Designing a minibinder against a DUF4198 domain-containing protein

The target is a DUF4198 domain-containing protein from Pseudomonadota.

Target sequence: MKWLAMLTLLFATQASAHHGWSEYDADKPLQLKGTIEESGYTHPHGYVRLKTAAKTWLVVLAPPSRMENRGLAKDALAKGNTATVHGYPHRTKPDELRAERITIGDKTTELR

Starting binder sequence: QPLSDRGRNVDEVIADARREYRQVRRALIAQGFSPELVRAELLELEEDLRVDIRRARERARRRAAQ

Folding the sequences together gives this model.
Amino acid sequence: MKWLAMLTLLFATQASAHHGWSEYDADKPLQLKGTIEESGYTHPHGYVRLKTAAKTWLVVLAPPSRMENRGLAKDALAKGNTATVHGYPHRTKPDELRAERITIGDKTTELR
Amino acid sequence: QPLSDRGRNVDEVIADARREYRQVRRALIAQGFSPELVRAELLELEEDLRVDIRRARERARRRAAQ
């Protein structure tokens, strides 16, 4: 029984890392503008580390399939590109935001 | 390419939604994520795709009323 409880805790921890919208505070919308310092184009969610004037944010994006289908290719997230994101801050992680929309150049991509 | 919702009719949005669901499901399974994570991600995706289809239907109704 204790072995099963330990395995359940590990499994629950893994499941909580999927970045569900409920983990983010929809009552506190933010718009961030900055420079991409790092990006990932991976499942379950892409990401950028966005250096803003105040701090560097981990910005959670959409799955690569959604981004590709909506015309946001991997190379648009290259280091050095300027991006503007609209999203919601994580309820407990102060430097994490999940983006509903991202603008690079003159192109805005809906992520939700 | 243009914004994903711009210029697409309802049937195209539905077809795109079905294709996206299959693409994401296949990628998650192929990458070996746990069944719990796969279910959670696909449930969230389904909700988002349902909103996409609803918005496309609303746009079609607005165009029909003009």

All structures and binding changes described here are computational predictions, not measurements.

1. In the starting binder, the first parent sequence, L28 rests against target H43 and P44, while L37 and A40 touch target H18. How does L28Y/L37M/A40S fare against this parent? Result: It is predicted to fare far worse, with no reliable binding pose. A bulkier tyrosine and a polar serine may fit these nonpolar contacts poorly. The parent stays.

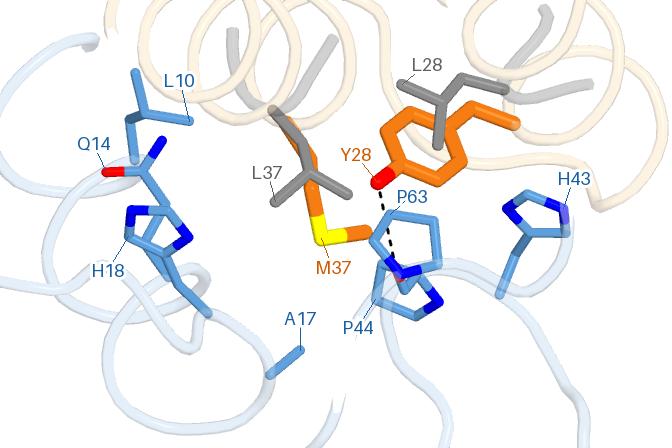
L28Y and L37M near target H18, H43 and P44, with old side chains gray, new ones orange and target residues blue. The close-ups each come from a single predicted structure, whose polar contacts are dashed; a bond that most other predictions lack is treated as absent in the text.

2. Binder A17 has no steady partner, A27 touches target H43, and L37 touches target H18. Does A17G/A27T/L37F improve recognition? Result: No, predicted recognition is about the same, and the parent stays. T27 still meets H43, and F37 spreads across target S16, A17, H18 and P44. Binder A40 and E41 lose hold of H18, however, so gains and losses may cancel.

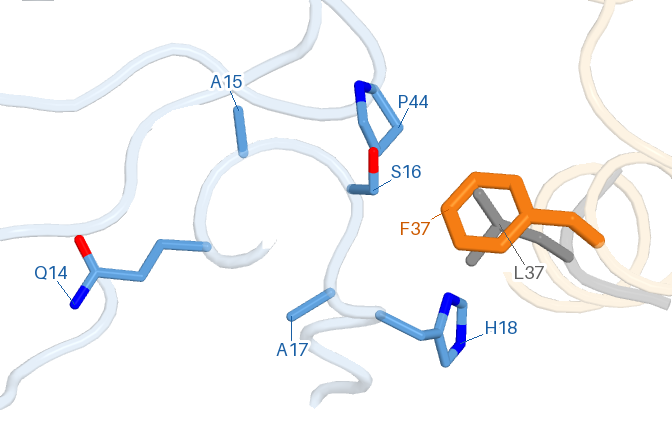
L37F beside target S16, A17, H18 and P44.

3. Binder S4 makes no lasting contact, A27 meets target H43, and D52 forms salt bridges with target R66 and R70. Is S4G/A27I/D52N a keep, a cut or indifferent? Result: Cut; predicted binding worsens, and the binder cannot be placed reliably. Asparagine resembles aspartate in shape but lacks its charge, so losing the salt bridges is a plausible cause.

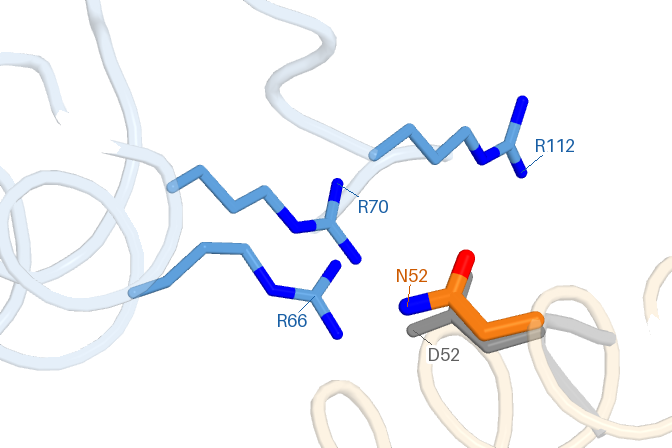
D52N overlaid on the parent's pose, near target R66, R70 and R112.

4. Binder Q1 grazes target N69, and Q23, in the first helix, hydrogen-bonds to it. True or false: Q1T/Q23G would favor binding? Result: False; it is predicted to disfavor binding, and the pose is uncertain. Glycine has no side chain to offer N69 and may also loosen the helix.

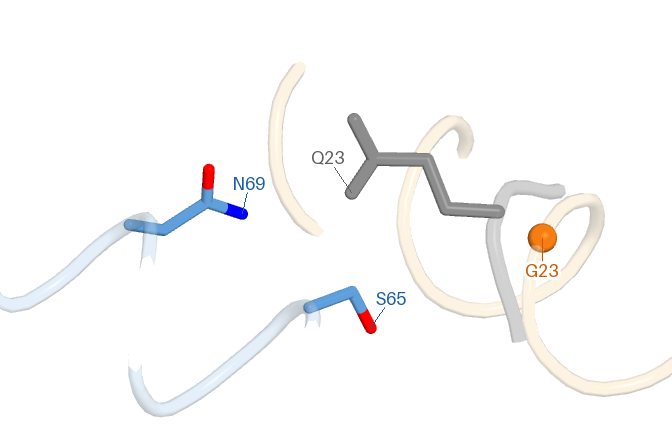
Q23G beside target S65 and N69.

5. Binder S4 lies in a loop without a steady partner, while D52, in the second helix, pairs with target R66 and R70. Does S4G/D52N tend to improve or spoil binding? Result: It tends to spoil predicted binding. The binder shifts, N52 only brushes target S65 and N69, and binder E44 loses its hydrogen bond to target W21. Variant 3 therefore did not need A27I to fall behind, and D52's charge may help anchor this parent.

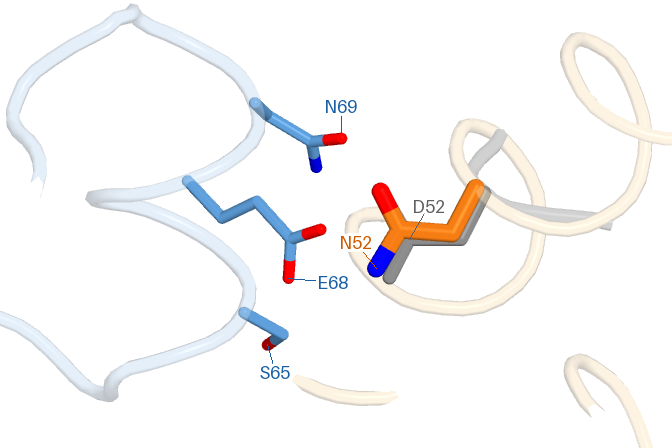
D52N near target S65, E68 and N69, with the parent overlaid on the variant's pose.

6. Binder E20 pairs with target R66, and L28 touches target H43 and P44. Binder E44 lies against target W21, hydrogen-bonds to its backbone and pairs with target R98. How does E20D/L28Q/E44D affect the favorability of binding? Result: It goes down in the model. In a different pose, D20 keeps its salt bridge, Q28 has no steady contact, and D44 turns to target H45. Losing leucine's nonpolar contact may contribute, though both acids also shorten.

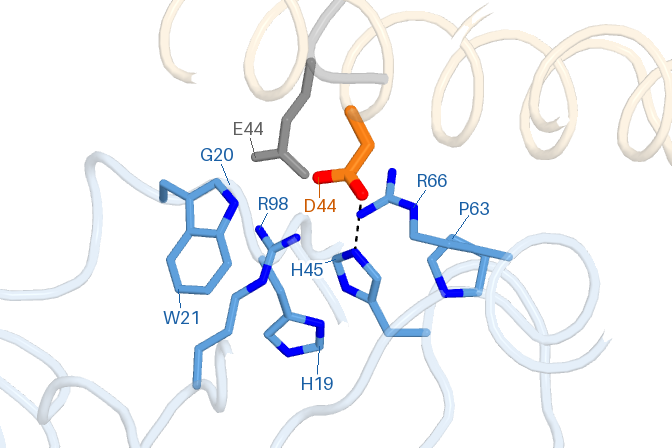
E44D among target W21, H45 and R98.

7. Binder E36 has no regular partner, whereas D52 bridges target R66 and R70. How does E36R/D52N compare with the parent sequence? Result: It is predicted to fare far worse, and no dependable pose emerges. Both substitutions make the binder more positive, which may suit this arginine-rich site poorly.

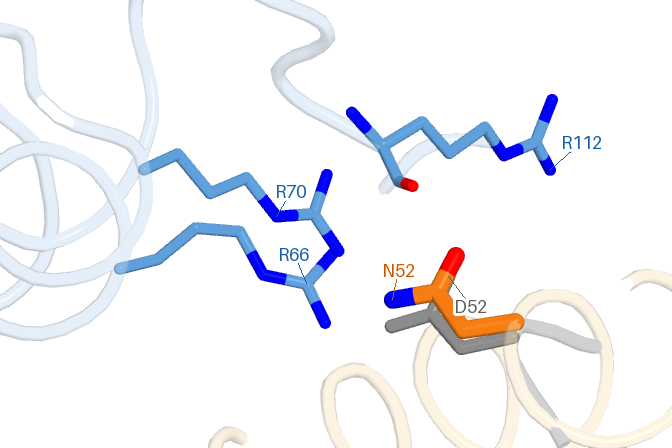
D52N placed on the parent's pose, beside target R66, R70 and R112.

8. Binder E20 pairs with target R66, A27 touches target H43, and E44 engages target W21 and R98. Does E20Y/A27S/E44L improve recognition? Result: No, predicted recognition worsens sharply, leaving the pose unresolved. Neither tyrosine nor leucine can replace an acid's attraction to arginine, which is the likely cost.

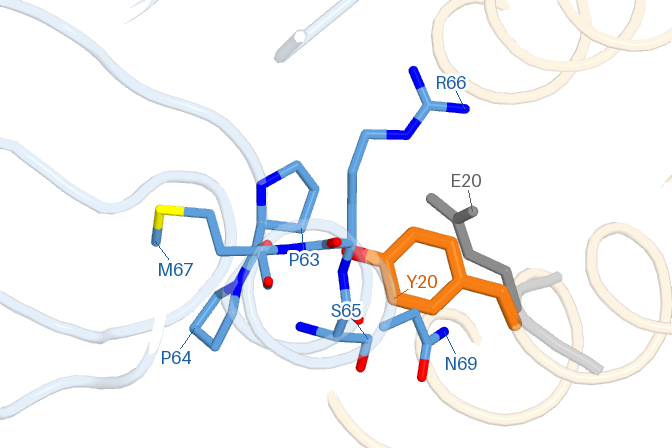
E20Y overlaid on the parent's pose, near target P63, S65 and R66.

9. Binder Q23 hydrogen-bonds to target N69, while E41 hydrogen-bonds to target H18 and H45 and touches P44. What is the call on Q23L/E41Y: keep, cut or indifferent? Result: Cut; modelled binding worsens. L23 meets target S65, and Y41 lies against P44 and H45, bonding to the P44 backbone. The pose shifts and binder L37 and A40 leave H18, suggesting that the large ring fits at its neighbors' expense.

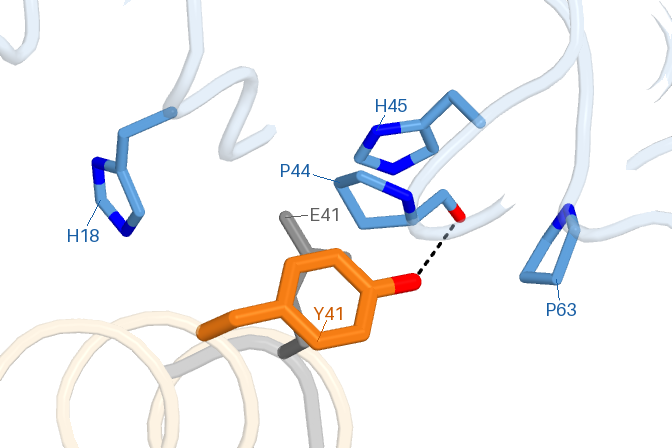
E41Y among target H18, P44 and H45.

10. Binder E20 pairs with target R66, L28 meets target H43 and P44, and L37 meets target H18. True or false: E20T/L28S/L37T would favor binding? Result: False; it is expected to disfavor binding strongly. No clear pose is found, but these small polar residues probably give up both a salt bridge and nonpolar contact.

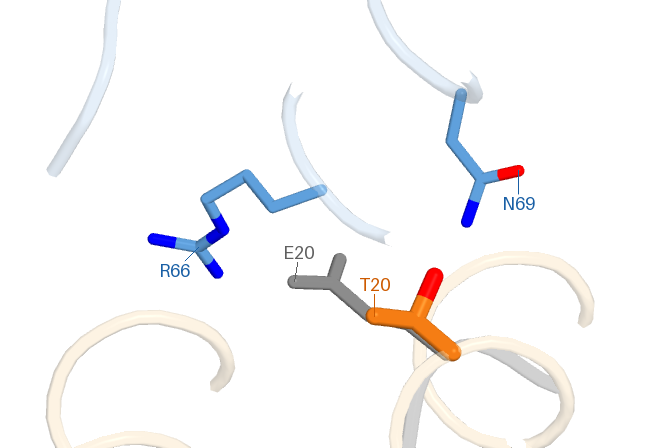
E20T set on the parent's pose, near target R66 and N69.

11. Binder S4 lacks a steady contact, S34 skims target Q14 from the loop between the helices, and L37 leans on target H18. Does S4W/S34L/L37S improve or spoil binding? Result: It spoils predicted binding badly, with no trustworthy pose. Serine may be too small and polar to replace L37, although the new hydrophobic loop residues could also matter.

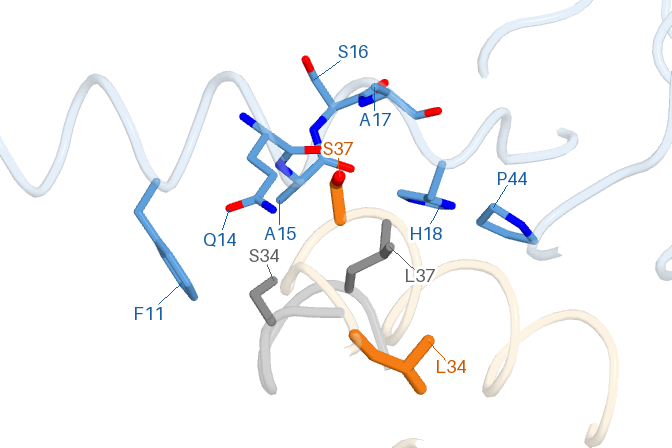
L37S and S34L overlaid on the parent's pose, near target Q14, H18 and P44.

12. Binder Q23 bonds to target N69, and L28 sits against target H43 and P44. What does Q23T/L28E do to the favorability of binding? Result: Predicted favorability falls steeply, and the binder's placement is uncertain. A charge against the proline ring may be costly, and threonine may not reach N69.

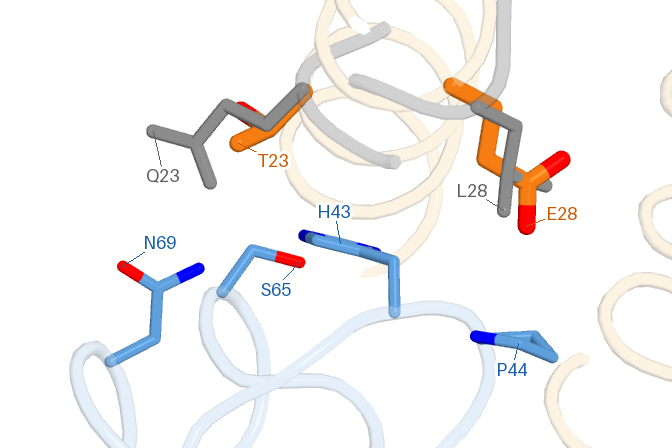
Q23T and L28E near target H43, P44, S65 and N69.

13. Binder L3, in the opening loop, has no steady target contact, while A27 touches target H43. How does L3S/A27L fare? Result: It fares far worse in the prediction, without a reliable pose. Leucine might fit awkwardly against H43, or L3 might support the binder's fold; the contacts do not settle it.

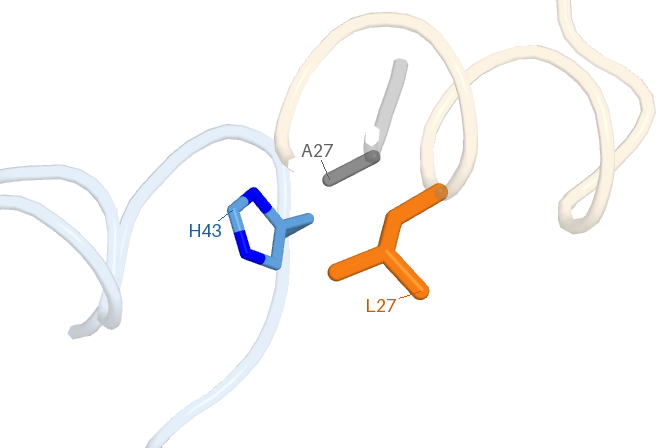
A27L beside target H43.

14. Binder E20 pairs with target R66, Q23 bonds to target N69, and E41 bonds to target H18 and H45. Does E20D/Q23H/E41N improve recognition? Result: No, computed recognition is far worse, and no convincing pose appears. All three replacements remain polar, so reach, geometry or charge may matter more than polarity alone.

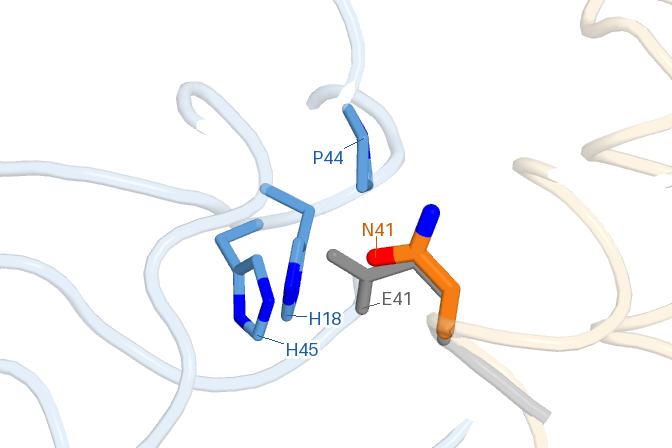
E41N placed on the parent's pose, near target H18, P44 and H45.

15. Binder V24 and A27 both touch target H43, and E44 engages target W21 and R98. Is V24I/A27I/E44D a keep, a cut or indifferent? Result: Keep; predicted binding improves, and this becomes the parent sequence. I24 reaches target P63, I27 rests on H43, and D44 retains the W21 backbone bond and R98 salt bridge. Binder D48 gains a hydrogen bond to W21, while Q23, L28 and D52 lose their links to target N69, H43 and R66, respectively. The isoleucines may fill the interface better, but A27I and E44D both appear in earlier losing variants, so the credit belongs to the combination.

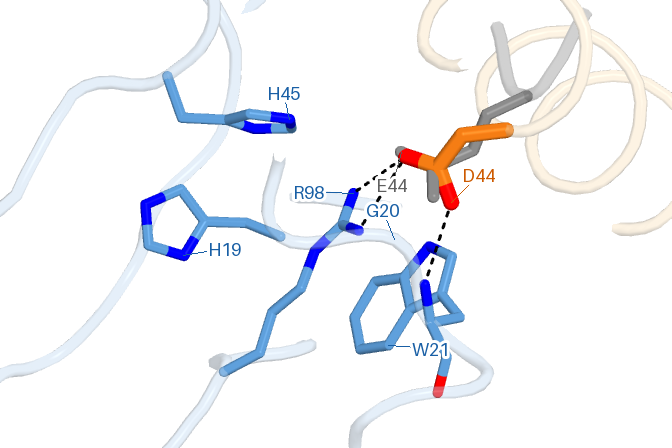
E44D beside target G20, W21 and R98.

16. In the new parent, binder E41 touches target P44 and bonds to H45, while R55 forms salt bridges with target E100 and E110. True or false: E41R/R55M would favor binding? Result: False; it strongly disfavors predicted binding. In a different pose, R41 touches P44 without the H45 bond, and M55 only grazes target R112. Losing polar anchors at two points along the second helix probably explains the drop.

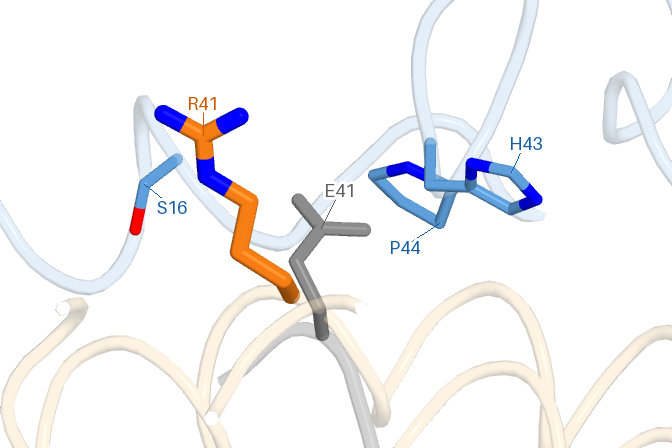
E41R near target S16, H43 and P44, with the parent overlaid on the variant's pose.

17. Binder E20 pairs with target R66, E41 bonds to target H45, and D44 holds target W21 and R98. Does E20M/E41D/D44T tend to improve or spoil binding? Result: It is predicted to spoil it severely, with no dependable pose. Two acids that face arginines disappear and a third shortens, probably undoing much of the polar network.

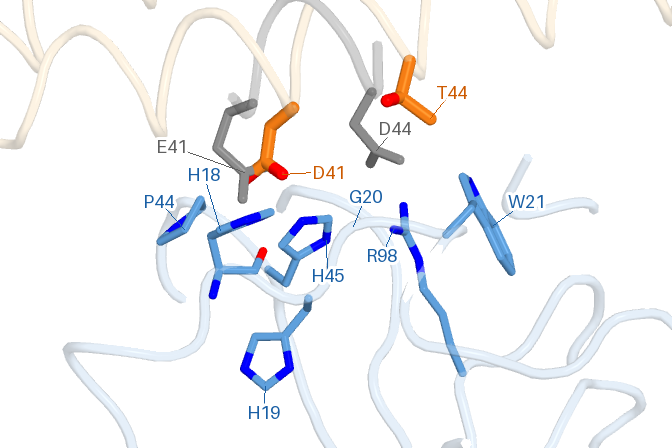
E41D and D44T overlaid on the parent's pose, near target W21, H45 and R98.

18. Binder D52 now pairs with target R70, and A60, late in the second helix, has no steady contact. How does D52N/A60E affect the favorability of binding? Result: Predicted favorability rises greatly, and both substitutions are kept. N52 hydrogen-bonds to the backbone of target R112, and binder D5 takes over R70 and touches target E110. Binder D44 loses its W21 bond, and R6 comes near target R101. E60 has no steady partner but restores the negative charge that D52N removes. That, or a parent in which D52 no longer holds target R66, may explain the contrast with variants 3, 5 and 7, though neither substitution is tested alone.

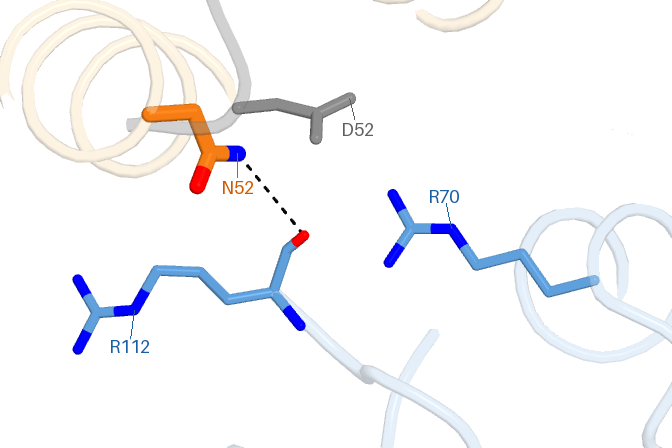
D52N beside target R70 and R112.

The best design carries V24I/A27I/E44D/D52N/A60E and is predicted to bind far better than the start, with a confidently modelled interface.

Final sequence: QPLSDRGRNVDEVIADARREYRQIRRILIAQGFSPELVRAELLDLEEDLRVNIRRARERERRRAAQ

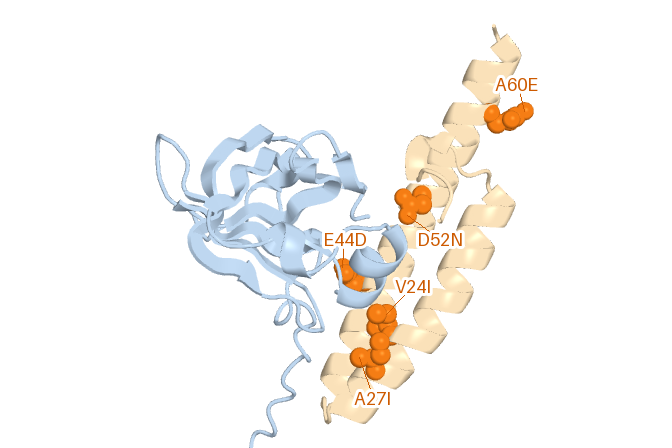
The final complex, with the target pale blue, the binder pale orange and side chains that differ from the start as orange spheres.

The predictions favor a binder that offers acids to the target's arginines: E20 and D48 to target R66, D44 to target R98, and D5 to target R70. Binder R55 supplies the opposite pairing with target E100. Hydrogen bonds run from binder E41 to target H45 and from D48 to target W21. Position 52 depends on context, with aspartate favored in the starting sequence and asparagine favored alongside the other final substitutions.

The predictions also favor nonpolar side chains against the target's histidine and proline rings: binder I24 on target P63, I27 and L28 on target H43, L28 and F33 on target P44, and L37 and A40 on target H18. They disfavor variants that remove the acids at binder positions 20 and 44, replace E41 or Q23, or put polar residues at 28 or 37. Because every variant combines substitutions, these preferences are firmer for the combinations than for any single position.